Biochemist: The target is the ribosomal RNA large subunit methyltransferase J from Bacteria, and the binder is a nanobody. Residues are numbered sequentially along each chain as shown.

Target sequence: MLSYQHAYHAGGPADLHKHMALAGLLERLCRKPRPISVFETHAGRGLYDLDAPESARTGEAAEGIDLIPPPAPDTPFGRALAATRAAHGPRAYPGSPLIARSLLRAHDPLTLFELHPTEHAALSRAMTGENTVIRKRDGFAGLLSIAPPKPRQGLVLVDPSYEVKDEYAATARFVRALLGQWSEAVVMVWYPLLPARRHEALIEGLSRLPVLRDEVGFTLKDGKGMTGSGLLILNAPSLAGKIFDEVRAQAPILRRL

Starting nanobody: EVQLVESGGGLVQPGGSLRLSCAASGFTFSTGSMAWFRQAPGKEREGVSGIWLDDGTAYYADSVKGRFTISSDNAKNTVYLQMNSLRPEDTAVYYCARPAEEDIMTTTPSYYAYWGKGTLVTVSS

This is the structural model for those sequences.
Amino acid sequence: MLSYQHAYHAGGPADLHKHMALAGLLERLCRKPRPISVFETHAGRGLYDLDAPESARTGEAAEGIDLIPPPAPDTPFGRALAATRAAHGPRAYPGSPLIARSLLRAHDPLTLFELHPTEHAALSRAMTGENTVIRKRDGFAGLLSIAPPKPRQGLVLVDPSYEVKDEYAATARFVRALLGQWSEAVVMVWYPLLPARRHEALIEGLSRLPVLRDEVGFTLKDGKGMTGSGLLILNAPSLAGKIFDEVRAQAPILRRL
Amino acid sequence: EVQLVESGGGLVQPGGSLRLSCAASGFTFSTGSMAWFRQAPGKEREGVSGIWLDDGTAYYADSVKGRFTISSDNAKNTVYLQMNSLRPEDTAVYYCARPAEEDIMTTTPSYYAYWGKGTLVTVSS
């Protein structure tokens, strides 16, 4: 259950927002020669087939990746997509683990938490790169048990399913606990924009922390579902706001809110 | 006490096959992961394959995909590595290993606390 939402949204407009921003952020962090540690608290299966029944059923790729100009290979996301499709076929779509591994250097450790059995099994089959660790464990507890990492510079992607309404507040508590143990961590948090505005609990839980926030709107056929996508970056590097401008340039279907 | 004992190594011609076994004791053999590593003369130890013991999900290094198959028999507390289409560059000492923590799968040797003594595989005409 926890990971079924990711497969239904593969290649959709929320994925474009999240994945293009992640790719841009990783490219900037990797400009310096020092190694970085990268973590995903909710990794998912890593590799998606846009022609698979669960993706075809929702049709979100038709309202996202299939509607935009082909991502240019000189962009970070375009490079990751091209690499994934070269290895896995023209309808392959990379999840965040494959995007991260393709943009990280061999000496940058990648640690992927995934507890759901079917998602974890798929992740294990998809992720064969060196310096990659798959942890079959809850990502919040798992990362807090090992932070701060070596190397100490790094990025955490926090992308829970939000199928349980308490996850918004729980995510805020996790971020605060993590920054208490690892104060300089760059933390990217994704959240959906829904009519019920449940994301407000996350925003309130992070009140008074300096965050870089980007929210985009888009239209899905359902009309009652997700209406937009939000990203928060804590400890963002200088000029990280340009990342969001680059996302909108690549994906003009995403409207700045 | 965790113990891992490899067997099945030997001399084989290129294109041949060998099956390695790793007999394990001292832990619950139904959870966590196990892996095979190898070390050729003058080279660093490298990951070959890994397996989750609860569901048999396997990982393979690119250099061995399609030629090697990892499996487990949990009733016998044994992990196997079936090696087909062997090449001279597969010549190495093969080690089975278990991570310090049960939730880990990786090719990074520093995560592994328990190692066997190794079994030599020589691929030569």

The structures and the outcomes alike are computed, and no experiment has yet tested any of these effects. The first design combines Asp54Ser + Thr57Val in CDR2 with Ile104Val in CDR3. How does it compare with the starting nanobody, our first baseline?

Structural biologist: The trio is expected to help, by a plain margin. In the starting nanobody, Asp54 forms a salt bridge with the target's Lys136, Thr57 rests against Ala121 on a target helix, and Ile104 lies against Arg135 on a target strand. Ser54 keeps only marginal contact with Lys136, while Val57 and Val104 stay against the same target residues as before. On paper a salt bridge is lost and nothing obvious replaces it, so these contacts don't explain the gain. Because the three substitutions came together, none can be credited alone. All three are carried forward in the new baseline.

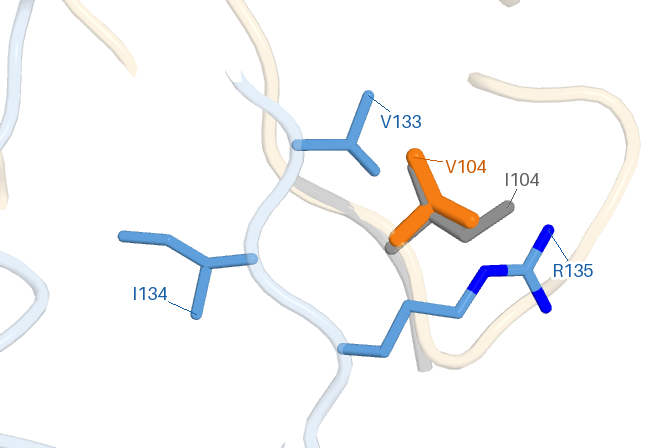
Close-up of the binder's Ile104Val, with the old side chain in gray, the new one in orange and the target's Val133, Ile134 and Arg135 in blue. Here and below, any dashes link polar atoms that lie close in one sampled model; the discussion ignores those that don't recur across predictions.

Biochemist: The next design changes CDR2 at one position, Trp52Arg. What does Trp52 do, and what happens with arginine there?

Structural biologist: This substitution is expected to hurt badly. Trp52 lies across the target's His120 and Lys136 and hydrogen-bonds to Ser124, so it links the helix to the loop that follows the strand. Arg52 still touches His120 and hydrogen-bonds to it, but the contacts with Lys136 and Ser124 disappear. A neighbouring salt bridge, from the binder's Asp55 to Lys136, goes too. The likely reason is the loss of tryptophan's broad aromatic surface, which arginine doesn't replace. Trp52 stays in the baseline.

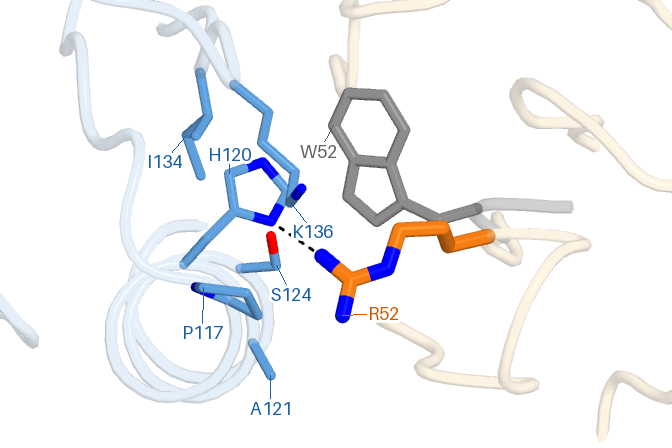
Close-up of the binder's Trp52Arg with the target's Pro117, His120, Ala121, Ser124, Ile134 and Lys136.

Biochemist: Moving to CDR3, the next design is Asp103Glu. It keeps the charge and lengthens the side chain. Does the extra length matter?

Structural biologist: It is expected to make essentially no difference. In the baseline, Asp103 sits against the target's Arg135 and Arg137, forms a salt bridge with Arg135, and pairs with Lys136 backbone to backbone. Glu103 preserves all of that and adds a salt bridge with Arg137. The added contact brings no predicted gain. Since both residues are acidic, the inference is that the negative charge matters more here than the exact length. The baseline keeps Asp103.

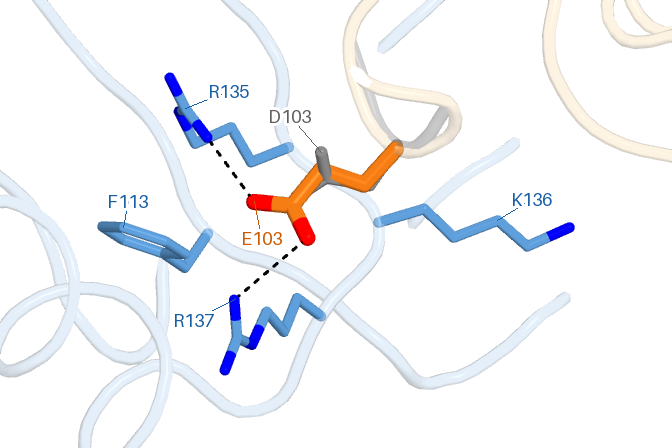
Close-up of the binder's Asp103Glu with the target's Phe113, Arg135, Lys136 and Arg137.

Biochemist: Next comes a triple design, Trp52Asp + Thr107Ile + Tyr111Phe, with one substitution in CDR2 and two in CDR3. What is the prediction?

Structural biologist: The combination is expected to hurt badly, to the point that the model no longer places the binder reliably. Before the change, Trp52 makes the contacts already described, the side chain of Thr107 hydrogen-bonds to the backbone of the target's Gly129, and Tyr111 lies against Val133. With no dependable placement, there are no new contacts to interpret. Losing the aromatic surface at position 52 is a plausible contributor, in line with Trp52Arg, but the three effects can't be separated. The baseline is unchanged.

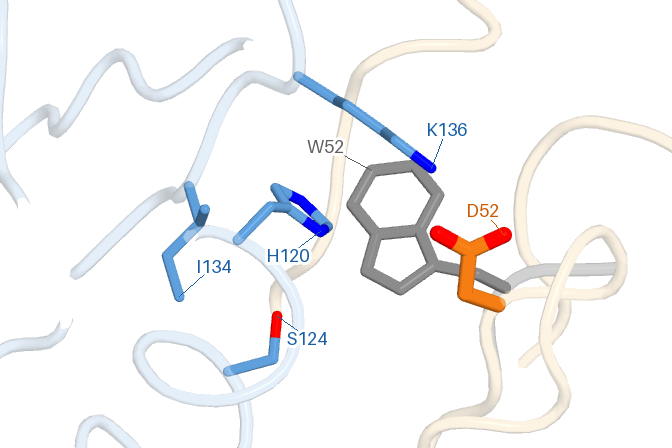
Close-up of the binder's Trp52Asp with the target's His120, Ser124, Ile134 and Lys136.

Biochemist: The next design is Thr108Asp, which puts a negative charge further along CDR3. What does it do?

Structural biologist: No real change is expected. Thr108 only grazes the target's Asn131 and Thr132 in the baseline, and Asp108 has no lasting contact with the target at all. The simplest inference is that this side chain sits too far out for its polarity or charge to count for much. Thr108 remains in the baseline.

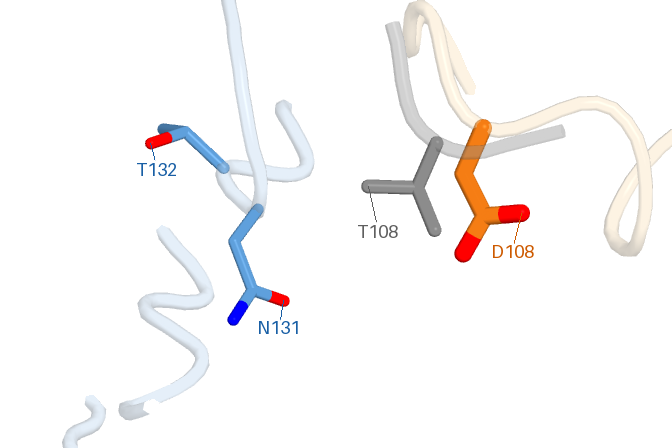
Close-up of the binder's Thr108Asp with the target's Asn131 and Thr132.

Biochemist: Back to position 103, now with Asp103Leu. The side chain is similar in size but has no charge. How does that compare?

Structural biologist: It is expected to hurt, by a plain margin. Leu103 keeps the backbone pairing with the target's Lys136, which doesn't depend on the side chain. The salt bridge with Arg135 is gone, as are the side-chain contacts with Arg135 and Arg137, and Asp55 also loses its salt bridge with Lys136. A nonpolar side chain can't answer the positive charge of the two arginines, which probably accounts for the drop. Asp103 stays.

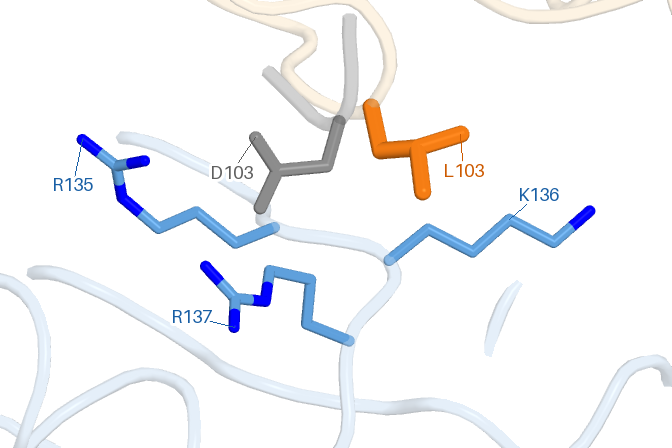
Close-up of the binder's Asp103Leu with the target's Arg135, Lys136 and Arg137.

Biochemist: Another triple follows: Trp52Ile + Asp103Glu + Tyr111Asp. One of these, Asp103Glu, has already been seen alone. What comes of the set?

Structural biologist: It is expected to hurt badly, and again the model can't settle on where the binder sits. The baseline contacts at stake are Trp52 with His120, Lys136 and Ser124, Asp103 with its arginines, and Tyr111 with Val133. Asp103Glu was neutral by itself, so suspicion falls on Trp52Ile, Tyr111Asp or the two together. Isoleucine is nonpolar but lacks an aromatic ring, which fits the earlier inference about position 52 without proving it. Nothing is carried forward.

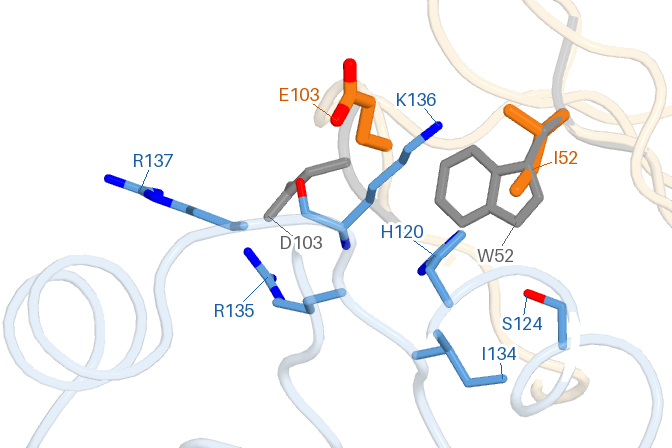
Close-up of the binder's Asp103Glu and Trp52Ile, with the variant laid onto the earlier design's pose, and the target's His120, Ser124, Ile134, Arg135, Lys136 and Arg137.

Biochemist: Now a single substitution at position 107, Thr107Trp. It trades a small polar side chain for a large aromatic one. What is expected?

Structural biologist: It is expected to hurt, by a plain margin. Thr107 gives up its hydrogen bond to the backbone of the target's Gly129, and Trp107 instead lies against Thr128 and Gly129. Val104 even gains contact with Val133. The contacts therefore look reasonable, and they don't show why the design does worse. Tryptophan's bulk may be part of it, but that is only a guess. Thr107 stays in the baseline.

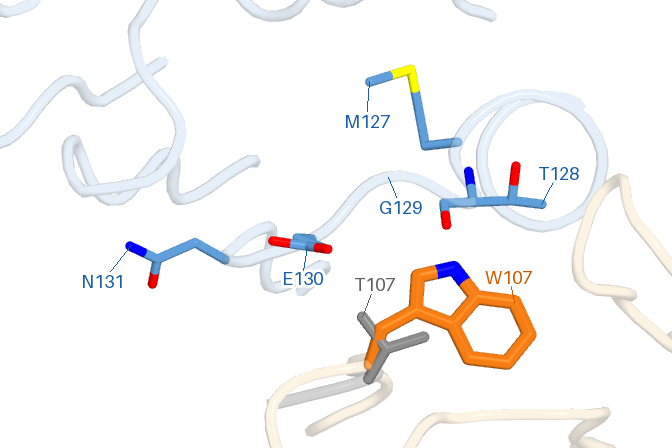
Close-up of the binder's Thr107Trp with the target's Met127, Thr128, Gly129, Glu130 and Asn131.

Biochemist: Position 103 comes up again with Asp103Val, another uncharged side chain. Does it behave like leucine?

Structural biologist: The direction is the same but the effect is larger: this substitution is expected to hurt badly. Val103 retains the backbone pairing with the target's Lys136 and loses both the salt bridge with Arg135 and the side-chain contacts with Arg135 and Arg137. As with leucine, the missing negative charge is the likely cause. The contacts don't explain why valine fares worse than leucine. The baseline still has Asp103.

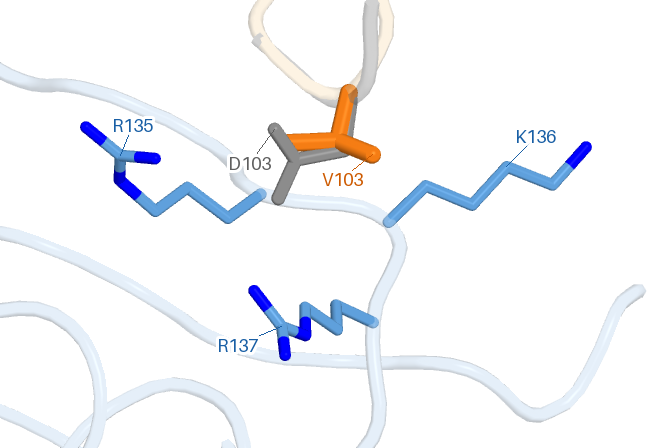
Close-up of the binder's Asp103Val with the target's Arg135, Lys136 and Arg137.

Biochemist: The neighbouring residue is next, with Val104Asp. Val104 lies against Arg135, so could an acid do well there?

Structural biologist: It is expected to hurt badly, and the binder's placement becomes unreliable. Val104 offers a small nonpolar surface to the target's Arg135. Aspartate might seem a good match for an arginine, yet the prediction goes firmly the other way. One inference is that this spot favors a nonpolar side chain over a charged one, though without a dependable pose the contacts can't confirm it. Val104 is kept.

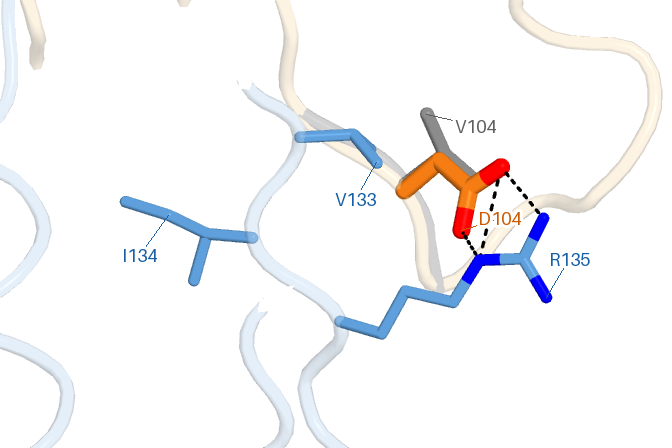
Close-up of the binder's Val104Asp with the target's Val133, Ile134 and Arg135.

Biochemist: The next design makes three substitutions: Asp55Tyr + Tyr59Lys in CDR2 and Glu101Pro in CDR3. What happens to the interface?

Structural biologist: The set is expected to hurt badly, and the binder is modelled in a different pose. In the baseline, Asp55 forms a salt bridge with the target's Lys136, Glu101 forms one with Arg135, and Tyr59 lightly touches Ser124 and Thr128. In the new pose, Tyr55 lies against Phe140 and Leu144 and hydrogen-bonds to the backbone of Phe174, Lys59 hydrogen-bonds to the backbone of Ala147, and Pro101 has no stable contact. Removing two acids that face basic residues may help to unseat the original pose, but the three substitutions can't be told apart. None is carried forward.

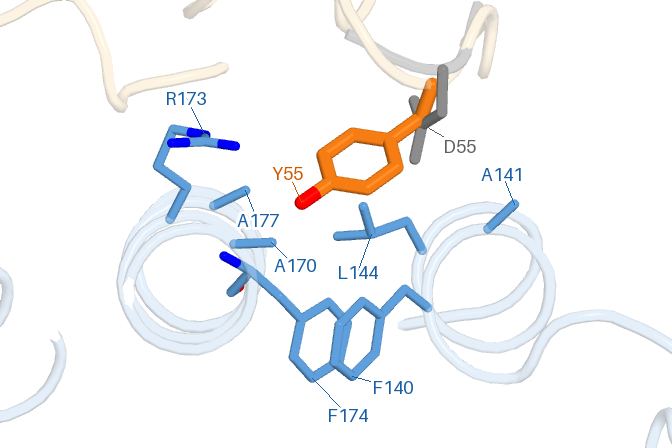
Close-up of the binder's Asp55Tyr, with the old binder laid onto the new pose, and the target's Phe140, Ala141, Leu144, Ala170, Arg173, Phe174 and Ala177.

Biochemist: Position 107 returns with Thr107Phe, an aromatic side chain smaller than tryptophan. How does this one fare?

Structural biologist: It is expected to help, by a plain margin. The hydrogen bond from Thr107 to the backbone of the target's Gly129 is lost, as it was with tryptophan, and Phe107 settles against Thr128. The inference is that a ring of this size gives useful contact where the larger tryptophan doesn't suit, although the contacts alone don't prove it. Thr107Phe joins the baseline.

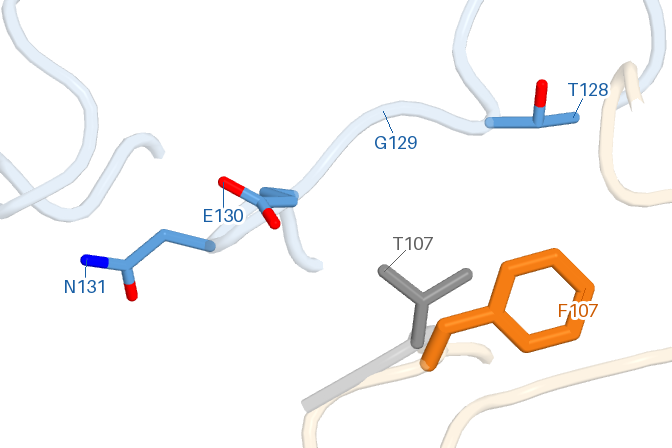
Close-up of the binder's Thr107Phe with the target's Thr128, Gly129, Glu130 and Asn131.

Biochemist: With Phe107 in place, the next design is Met105Gln, in the middle of CDR3. What does a polar side chain do there?

Structural biologist: It is expected to help, again by a plain margin. Met105 is held by backbone-to-backbone hydrogen bonding with the target's Ile134, and Gln105 keeps that. Its side chain adds hydrogen bonds to both the side chain and the backbone of Ser124, and it also lies against Ser124 and Ile134. Glutamine can hydrogen-bond where methionine's side chain offers little, which probably explains the gain. Met105Gln is carried forward.

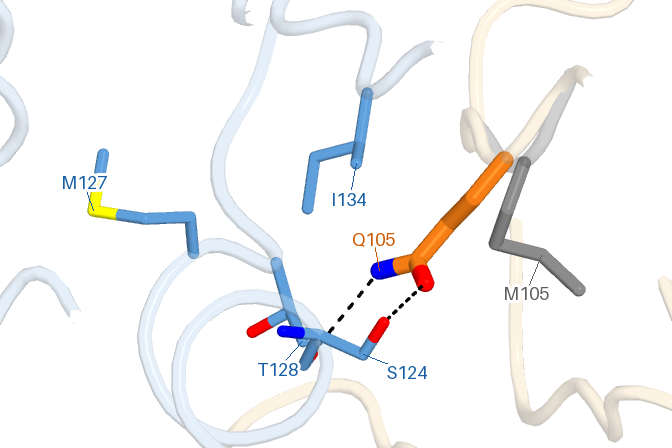
Close-up of the binder's Met105Gln with the target's Ser124, Met127, Thr128 and Ile134.

Biochemist: The next design goes back to CDR2 with Val57Phe, which enlarges a nonpolar side chain. Does more surface help against Ala121?

Structural biologist: No, it is expected to hurt badly. Phe57 still touches the target's Ala121 and reaches Ser124 as well. Elsewhere, though, Trp52 loses its hydrogen bond to Ser124, Tyr59 loses its contact with Thr128, and the backbone of Tyr60 loses its hydrogen bond to Thr128. The likely reason is size: the bulkier ring seems to disturb its neighbours. Val57 remains.

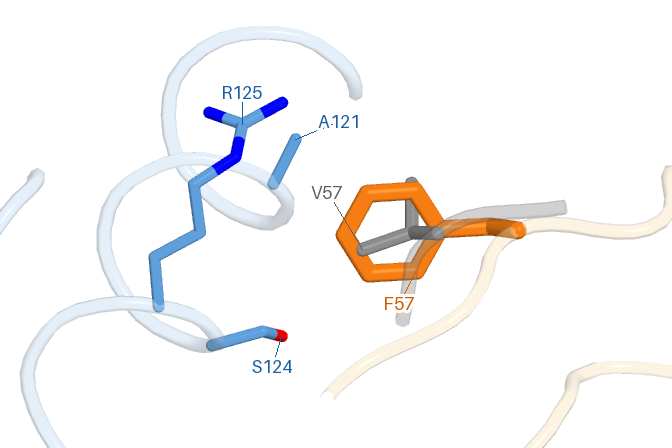
Close-up of the binder's Val57Phe with the target's Ala121, Ser124 and Arg125.

Biochemist: Which design is the overall best, then?

Structural biologist: It is the baseline that now carries Asp54Ser + Thr57Val + Ile104Val + Met105Gln + Thr107Phe. It is predicted to be far better than the starting nanobody, and its modelled interface is confident.

Best design: EVQLVESGGGLVQPGGSLRLSCAASGFTFSTGSMAWFRQAPGKEREGVSGIWLSDGVAYYADSVKGRFTISSDNAKNTVYLQMNSLRPEDTAVYYCARPAEEDVQTFTPSYYAYWGKGTLVTVSS

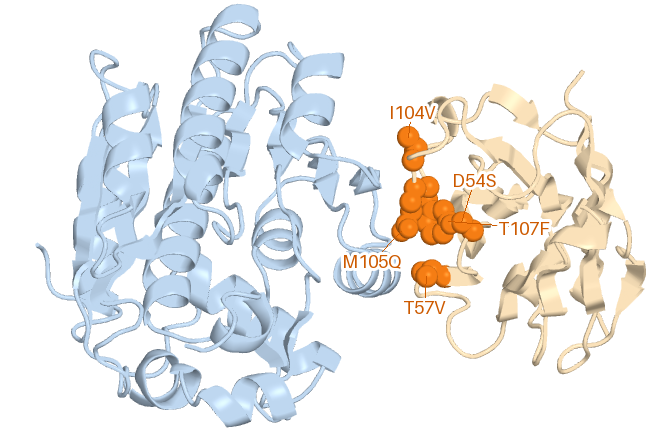
The whole complex, with the target in pale blue, the binder in pale orange and the side chains that differ from the start as orange spheres.

Biochemist: What does this target want from a binder?

Structural biologist: The predictions favor acids facing the target's basic stretch, Arg135 to Arg137. Position 103 is the clearest case: aspartate and glutamate do equally well, while leucine and valine do worse. Asp55 and Glu101 also form salt bridges there, but they were only replaced together, so their separate worth is unknown.

Charge isn't welcome everywhere nearby. Position 104 favors a small nonpolar side chain, and aspartate is best avoided there. Position 52 favors tryptophan against His120, Lys136 and Ser124. Arginine fails there on its own, while aspartate and isoleucine fail only in company.

Along the helix, position 57 favors a compact side chain such as valine against Ala121, not phenylalanine. At position 105, glutamine suits Ser124 better than methionine. Position 107 favors phenylalanine near Thr128 over threonine or tryptophan. Tyr111 lies against Val133 and is worth keeping for now, since its replacements were never tested alone. Position 108 has little influence in the one substitution tried, so it may be freer to vary.